How does a binder grip a surface made largely of loops, where greasy side chains lie among charged ones? It has to cover the nonpolar atoms without leaving nearby charges cut off from water and short of partners. That is the problem posed by this site on the cysteine-rich CPCC domain-containing protein from Tenericutes bacterium ADurb.BinA124.

Target sequence: MEEQRIKDGMKECMVCHNFTLPKKSKFEICEICKWQNDEVAHDNPDEPSGGPNEMSLNEARKAWREGRPIK

The binder is a nanobody, with three variable loops (CDR1, CDR2 and CDR3) on a supporting framework.

Starting sequence: QVQLQESGGGLVEAGGSLRLSCLGSGLVSSLIFRGWFRQAPGKEREFVASILTRNDSTNYADSVKGRFTISRDNAKNTVYLQMSSLKPEDTAVYYCAGVESFGPNVWGQGTQVTVSS

Computed backbone of the complex, before any changes:
Amino acid sequence: MEEQRIKDGMKECMVCHNFTLPKKSKFEICEICKWQNDEVAHDNPDEPSGGPNEMSLNEARKAWREGRPIK
Amino acid sequence: QVQLQESGGGLVEAGGSLRLSCLGSGLVSSLIFRGWFRQAPGKEREFVASILTRNDSTNYADSVKGRFTISRDNAKNTVYLQMSSLKPEDTAVYYCAGVESFGPNVWGQGTQVTVSS
């Protein structure tokens, strides 16, 4: 499992890897790629979590690289 | 509208250096993220480096940390990628990208970097 990193008091978005989330974020949306932080999705990256995002983490990562919207 | 154009690619020997430039035109101030991605033949596009325009926070792929540096010059609307200690596995088309708060991502047309052994 990848761990979300902290840099300068901000938490890493696990889709785009920018530090855009509050340090204690549980469900905040990354302003860059629009992924909503979701520990369940991070723990099971190939499966949609049933949470706020329609995509799995790995589906969202592919969409981000290709310039498609994250849902 | 924002448009991005890469330049600075070329052929270089392993161990060498290149600096890529990404010139922005149009409403460049709307971008909250500027970055570089690359795609080698037969491989998926991969993230290389980024800089957030709000605070100049940088991020790098593990494969390039310590060798590549992203920077920007706001007066010229340009983002740079300084590449050092180049390896053959860095051979790829390099694309610059920008993200607006609202709207689709913006991509340049790409610039080829070829690192010979």

All structures and outcomes here come from computation, and none was measured in an experiment. Numbering runs sequentially along each chain and follows no antibody scheme. Residues belong to the binder unless marked as the target's. Each variant is compared with the parent sequence, meaning the best design so far.

What happens with Ile32Met in CDR1, Arg54Tyr in CDR2 and Ser101Tyr in CDR3?

Prediction: The variant ranks lower and is set aside. In the parent, Ile32 rests against target Glu31 and Ile32, Arg54 forms a salt bridge with target Glu31, and Ser101 has a backbone hydrogen bond with target Lys34. Tyrosine cannot replace that charge pairing, which may matter, but the variant has no reliable modelled position from which to judge.

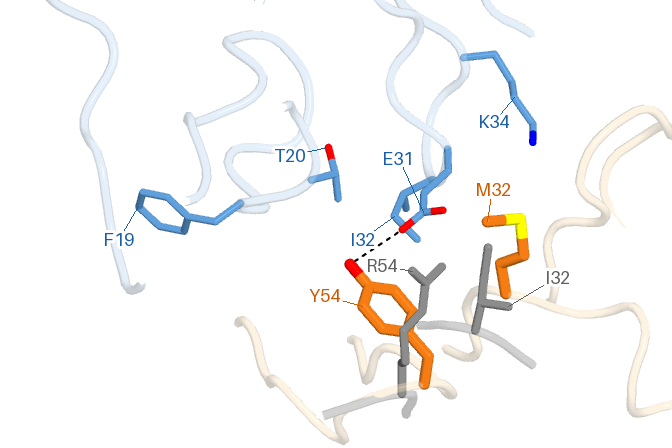
Arg54Tyr and Ile32Met near target Phe19, Glu31 and Ile32, with old side chains gray, new ones orange and target residues blue. Here and below, any dashes link polar atoms that lie close in one sampled model; the discussion ignores those that don't recur across predictions.

How does Ile32Tyr in CDR1 fare alongside Leu52Asp in CDR2?

Prediction: The pair is expected to reduce affinity, so the parent stays. Both original side chains touch target Ile32, and Leu52 also meets target Asn18. The new contacts are uncertain. A carboxylate beside a nonpolar patch could be costly, as could the bulk of tyrosine.

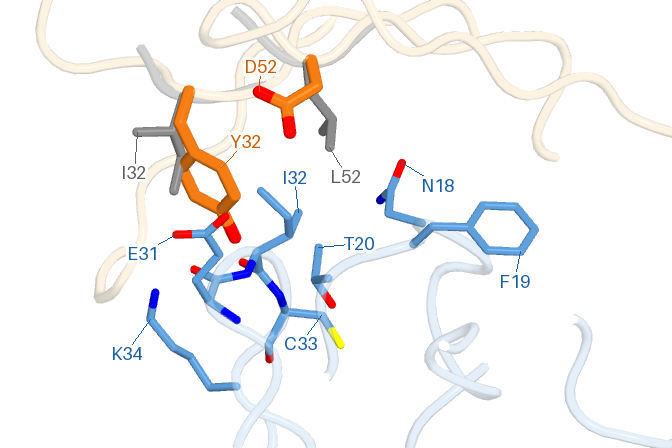
Ile32Tyr and Leu52Asp, overlaid on the parent's pose near target Asn18, Glu31 and Ile32.

What does Ser50Asp in CDR2 do by itself?

Prediction: This swap is predicted to diminish binding and is dropped. Ser50 hydrogen-bonds to target Asn18, whereas the aspartate variant cannot be placed with confidence. The position may suit a small, neutral hydroxyl better than a charged group.

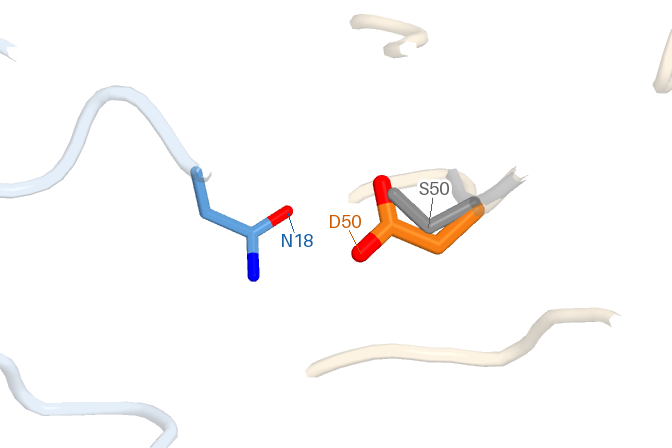
Ser50Asp, overlaid on the parent's pose beside target Asn18.

What follows from Arg54Lys in CDR2 with Val99Pro and Asn105Val in CDR3?

Prediction: The variant is expected to be a weaker binder, and the parent is retained. Val99 lies against target Ile32 and Trp64, while Asn105 only grazes target Trp64 and Gly67. Lysine keeps the charge that pairs with target Glu31 but changes its reach, and proline restricts the backbone. Without a dependable model of the complex, no single swap can be blamed.

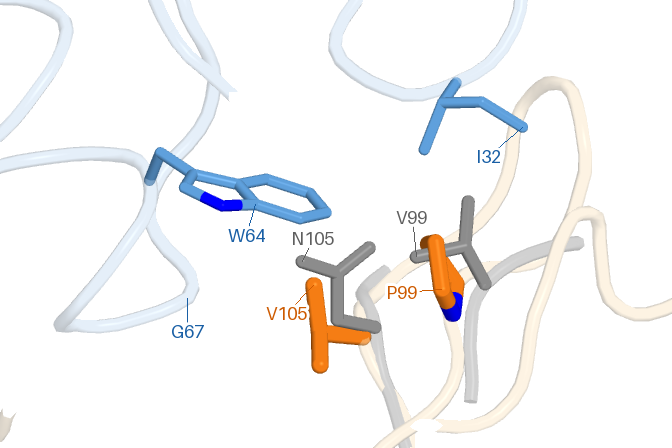
Val99Pro and Asn105Val, overlaid on the parent's pose near target Ile32, Trp64 and Gly67.

What is the effect of Phe33Trp in CDR1?

Prediction: The swap is expected to enhance affinity and enters the parent sequence. Like phenylalanine, tryptophan sits against target Ile32 and Trp64, though the contact with target Asn18 goes. Its broader ring plausibly covers this nonpolar patch more fully. The framework contacts also shift: Phe37 moves from target Trp64 to target Glu66 and Gly67, Glu44 meets target Glu66, and both Glu44 and Arg45 lose their bonds to target Arg65.

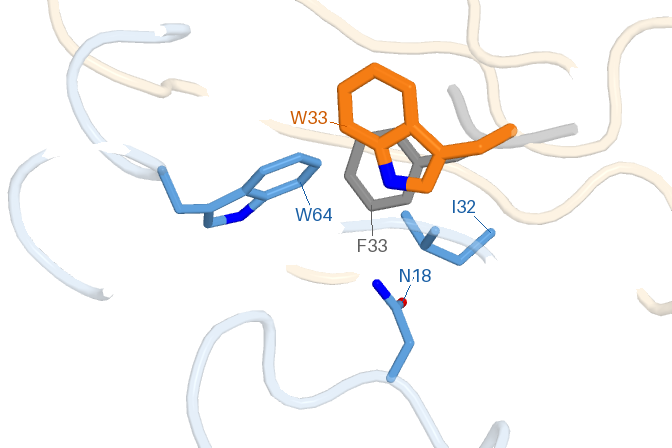
Phe33Trp with target Asn18, Ile32 and Trp64.

Where do Ile32Tyr in CDR1 and Asn59Gln in CDR2 leave the design?

Prediction: It ranks far lower, and neither swap is kept. In the parent, Ile32 touches target Glu31 and Ile32, and Asn59 hydrogen-bonds to target Asn18. No trustworthy arrangement emerges for the variant. Tyr32 has now appeared in two lower-ranking variants, which suggests a poor fit, although it is isolated in neither.

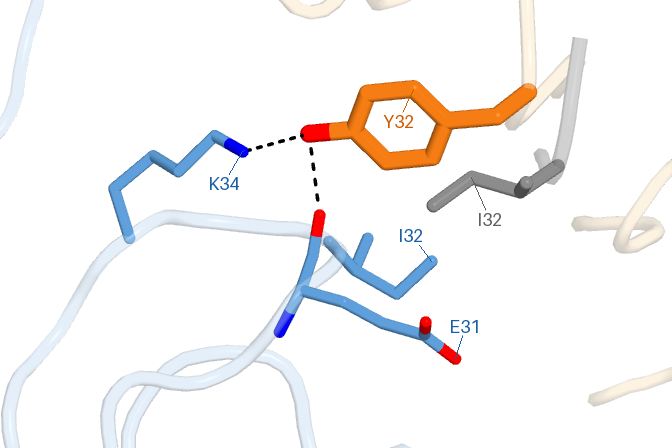
Ile32Tyr with target Glu31, Ile32 and Lys34.

What if CDR3 takes Glu100Ile, Pro104Asp and Asn105Lys?

Prediction: Together they are predicted to boost binding greatly, and all three are carried forward. Positions 104 and 105 previously have no consistent partners. Now Asp104 forms a salt bridge with target Lys34, and Lys105 lies against target Trp64, where its long hydrocarbon stem could suit the ring. Ile100 gives up a backbone hydrogen bond with target Lys34 and only brushes target Glu31.

Nearby, Ser101 gains a hydrogen bond to target Glu31 and Phe102 reaches target Ile29, while Asn59 bonds to the backbone of target His17. CDR3 seems to settle better as a whole, so the credit belongs to the set.

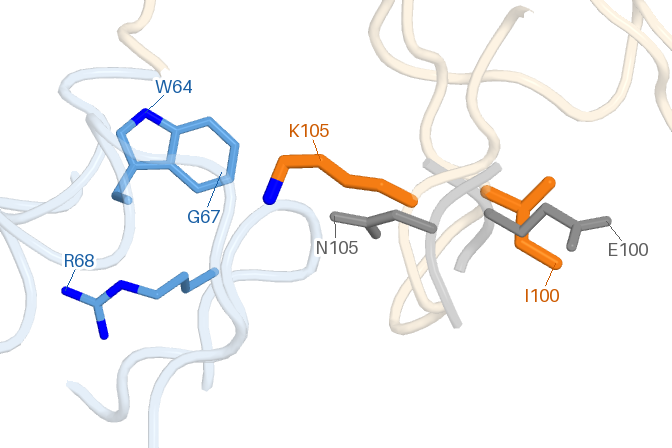
Asn105Lys and Glu100Ile, shown with target Trp64, Gly67 and Arg68.

How do Trp33Phe in CDR1 and Leu52Ile in CDR2 affect the design?

Prediction: The variant is expected to be a much weaker binder and is discarded. Phe33 still meets target Ile32 and Trp64, and Ile52 keeps target Asn18 while adding target Ile32. The losses lie elsewhere: Asp104 parts from target Lys34, Lys105 from target Trp64, and Phe37 from target Glu66. Given the earlier single swap, Trp33 may help seat the whole binder, though Leu52Ile could contribute to the drop.

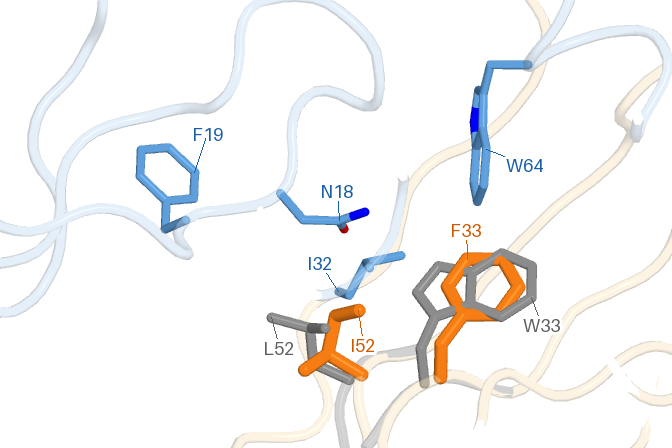
Trp33Phe and Leu52Ile with target Asn18, Phe19, Ile32 and Trp64.

What comes of Asn59Ile in CDR2 and Ser101Arg in CDR3?

Prediction: This variant ranks higher and becomes the parent sequence. Ile59 replaces hydrogen bonds to target His17 and Asn18 with packing against the same residues. At position 101, a hydrogen bond to target Glu31 becomes a salt bridge with added packing, as suits a long, positive side chain beside an acid. Phe102 also gains contact with target Cys30. Either swap, or both, could account for the gain.

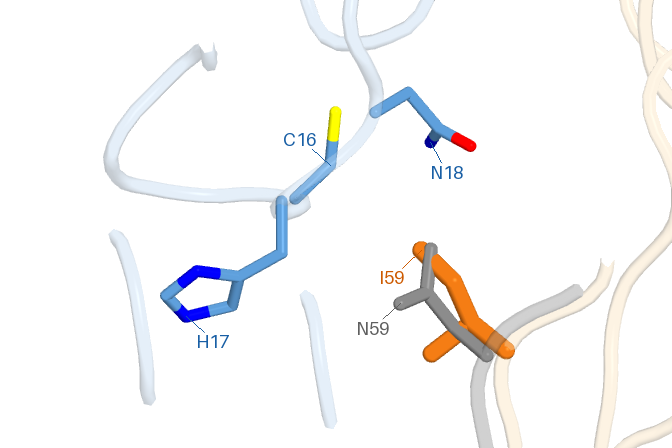
Asn59Ile with target Cys16, His17 and Asn18.

How does the design respond to Val99Leu, Arg101His and Lys105Ser, all in CDR3?

Prediction: These swaps are expected to reduce affinity sharply, and the parent stands. The original residues contact target Ile32, Glu31 and Trp64, respectively, while the variant's placement is unresolved. Histidine is shorter than arginine and mostly neutral, serine lacks lysine's reach, and leucine needs more room than valine, so several contacts may suffer at once.

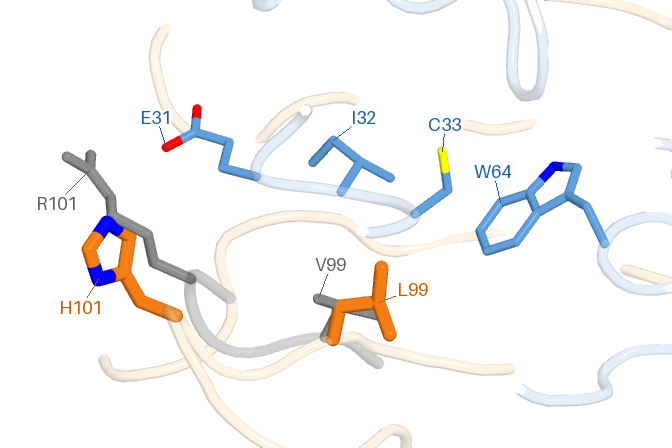
Val99Leu and Arg101His with target Glu31, Ile32 and Trp64.

What does Ile32Pro do in CDR1?

Prediction: It is predicted to diminish binding greatly and is not kept. Proline still touches target Ile32 but loses target Glu31. The salt bridges from Arg101 to target Glu31 and from Asp104 to target Lys34 vanish too. Isoleucine's shape may help hold CDR3 in place, a reading consistent with the methionine and tyrosine variants.

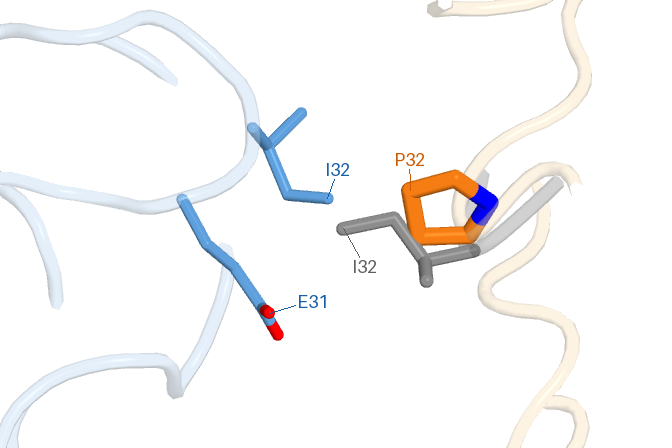
Ile32Pro with target Glu31 and Ile32.

What results from Trp33His in CDR1 with Arg101Tyr in CDR3?

Prediction: The variant ranks far lower, leaving the parent unchanged. It removes the large ring that covers target Ile32 and Trp64, along with the charge that pairs with target Glu31. Its own contacts cannot be assigned reliably, but smaller, more polar histidine and uncharged tyrosine are both plausible liabilities.

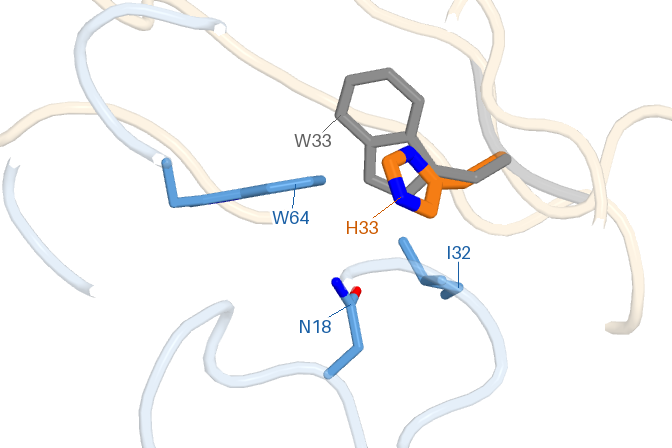
Trp33His, overlaid on the parent's pose near target Asn18, Ile32 and Trp64.

What if CDR3 carries Gly103Tyr, Asp104Gln and Lys105Val?

Prediction: A weaker binder is expected, so the swaps are dropped. Gly103 hardly meets the target, whereas Tyr103 nestles against target Cys33, Trp64, Arg68 and Pro69 and hydrogen-bonds with the backbone of target Ile32, Gly67 and Arg68. However, Gln104 loses the salt bridge to target Lys34, Val105 leaves target Trp64, and Arg101 loses its packing on target Glu31. The new contacts apparently do not repay what is given up.

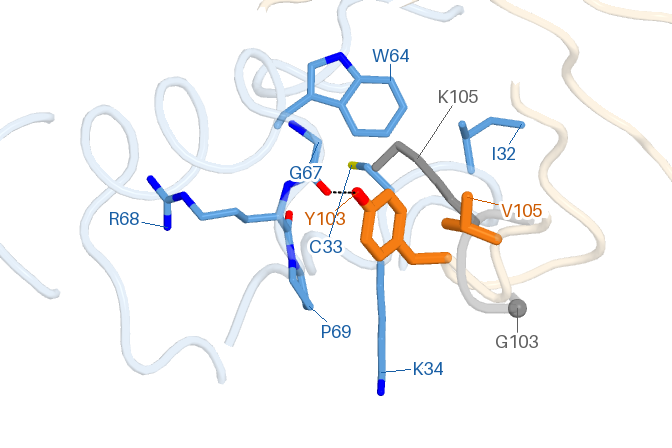
Gly103Tyr and Lys105Val with target Ile32, Cys33, Trp64, Gly67, Arg68 and Pro69.

How does Ile100Ala in CDR3 fare?

Prediction: The swap is expected to reduce affinity substantially, and isoleucine stays. Neither side chain does more than skim the target. Yet with alanine, Phe102 loses target Ile29 and Cys30, and Arg101 no longer packs against target Glu31. New contacts from Leu52 to target Ile32 and from Arg101 to target Lys34 do not appear to compensate. Ile100 probably acts indirectly, shaping the loop that presents its neighbours.

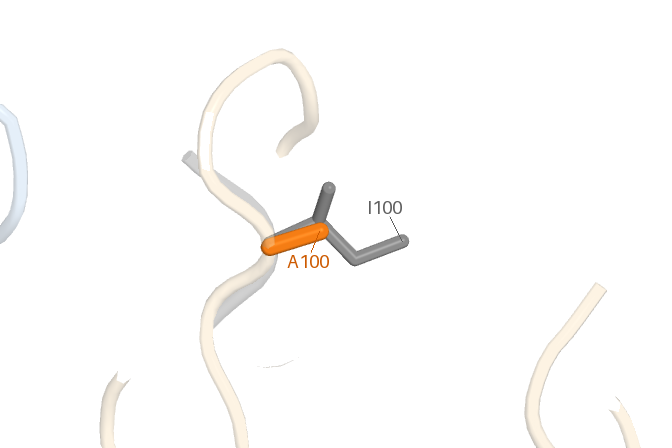
Ile100Ala, with no target residue close enough to be drawn.

What is the effect of Phe102Tyr in CDR3?

Prediction: The variant ranks about the same, and the parent keeps phenylalanine. Both rings lie against target Ile29, Cys30 and Glu31, and both residues share a backbone-to-backbone hydrogen bond with target Glu31. The added hydroxyl seems to bring neither benefit nor penalty.

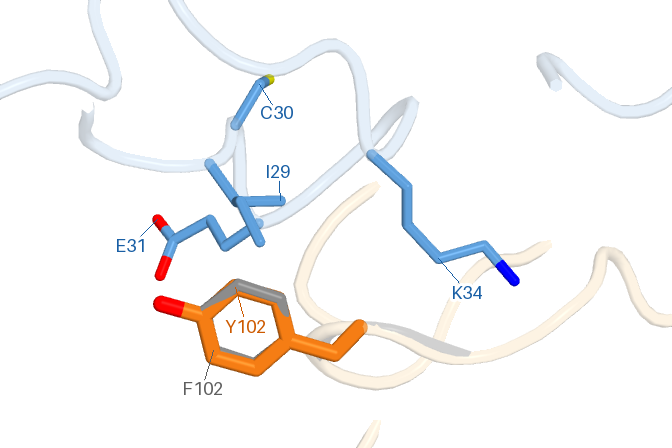
Phe102Tyr with target Ile29, Cys30, Glu31 and Lys34.

What happens when CDR3 combines Ile100Glu and Lys105Arg?

Prediction: The pair is predicted to diminish binding markedly and is not adopted. Arg105 keeps target Trp64, adds target Gly67 and hydrogen-bonds to the backbone of target Arg68. Glu100 only grazes target Lys34, while Arg101 and Phe102 lose the same packing as with Ala100. That repeated pattern points to the loss of isoleucine, although the effect of Arg105 alone is unknown.

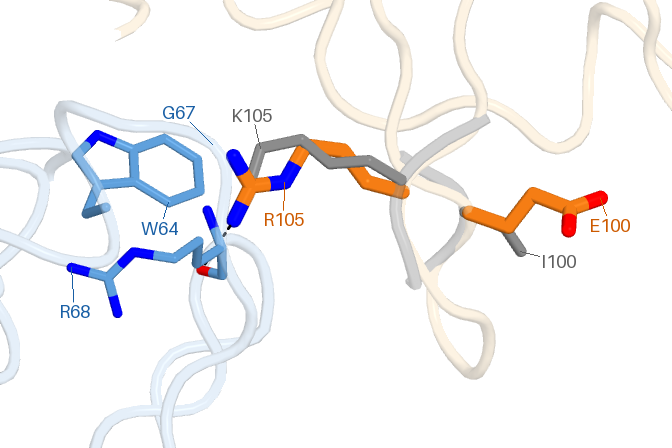
Lys105Arg and Ile100Glu, shown with target Trp64, Gly67 and Arg68.

What does Ser50Gly do in CDR2?

Prediction: The variant ranks far lower, so serine remains. At this stage neither Ser50 nor its replacement has a steady target contact, and the only change is that Leu52 gains target Ile32. The contacts do not explain the result. Glycine might loosen the strand that supports CDR2.

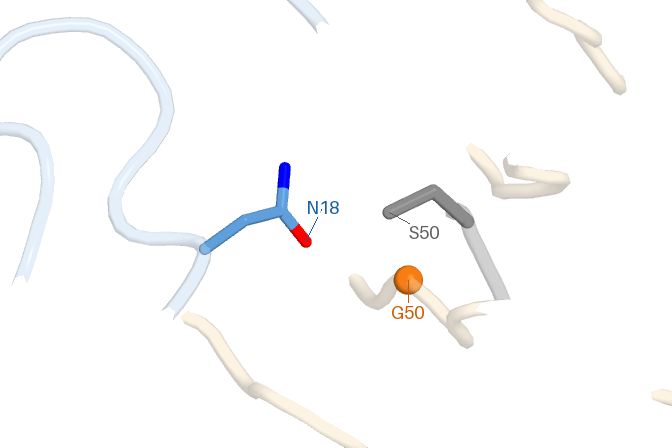
Ser50Gly beside target Asn18.

The best design overall carries Phe33Trp, Asn59Ile, Glu100Ile, Ser101Arg, Pro104Asp and Asn105Lys. It is expected to be a much stronger binder than the starting design, and its interface is modelled with confidence.

Final sequence: QVQLQESGGGLVEAGGSLRLSCLGSGLVSSLIWRGWFRQAPGKEREFVASILTRNDSTIYADSVKGRFTISRDNAKNTVYLQMSSLKPEDTAVYYCAGVIRFGDKVWGQGTQVTVSS

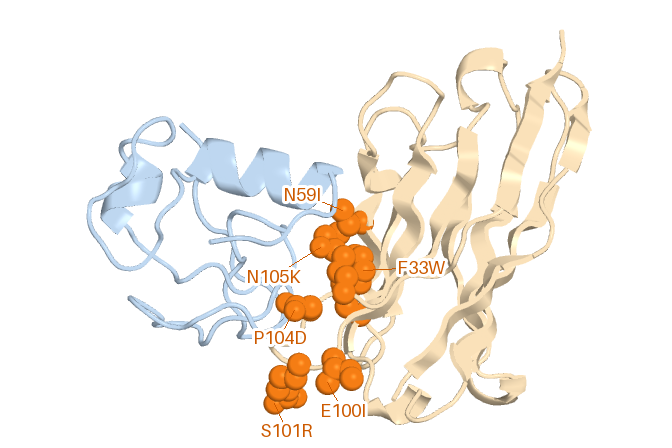
The whole final complex, with the target pale blue, the binder pale orange and the side chains that differ from the start as orange spheres.

For this target, the predictions favor a nonpolar centre flanked by matched charges. Target Ile32 and Trp64 are covered by a large ring, Trp33, with help from branched Ile32 and Val99 and from long Lys105. Beside them, positive Arg101 pairs with target Glu31 and negative Asp104 with target Lys34. Either phenylalanine or tyrosine at position 102 suits the target's stretch from Ile29 to Glu31. At the edges, aliphatic Leu52 and Ile59 meet target Asn18, and framework residues Phe37, Arg45, Phe47 and Trp107 line the target's stretch from Arg65 to Gly67.

The predictions also favor keeping Ile100 and Ser50, despite their scant contact with the target. They argue against proline at position 32, a smaller ring at 33, aspartate or glycine at 50 and alanine at 100, and against combinations that sacrifice either CDR3 salt bridge, even when new contacts appear in return.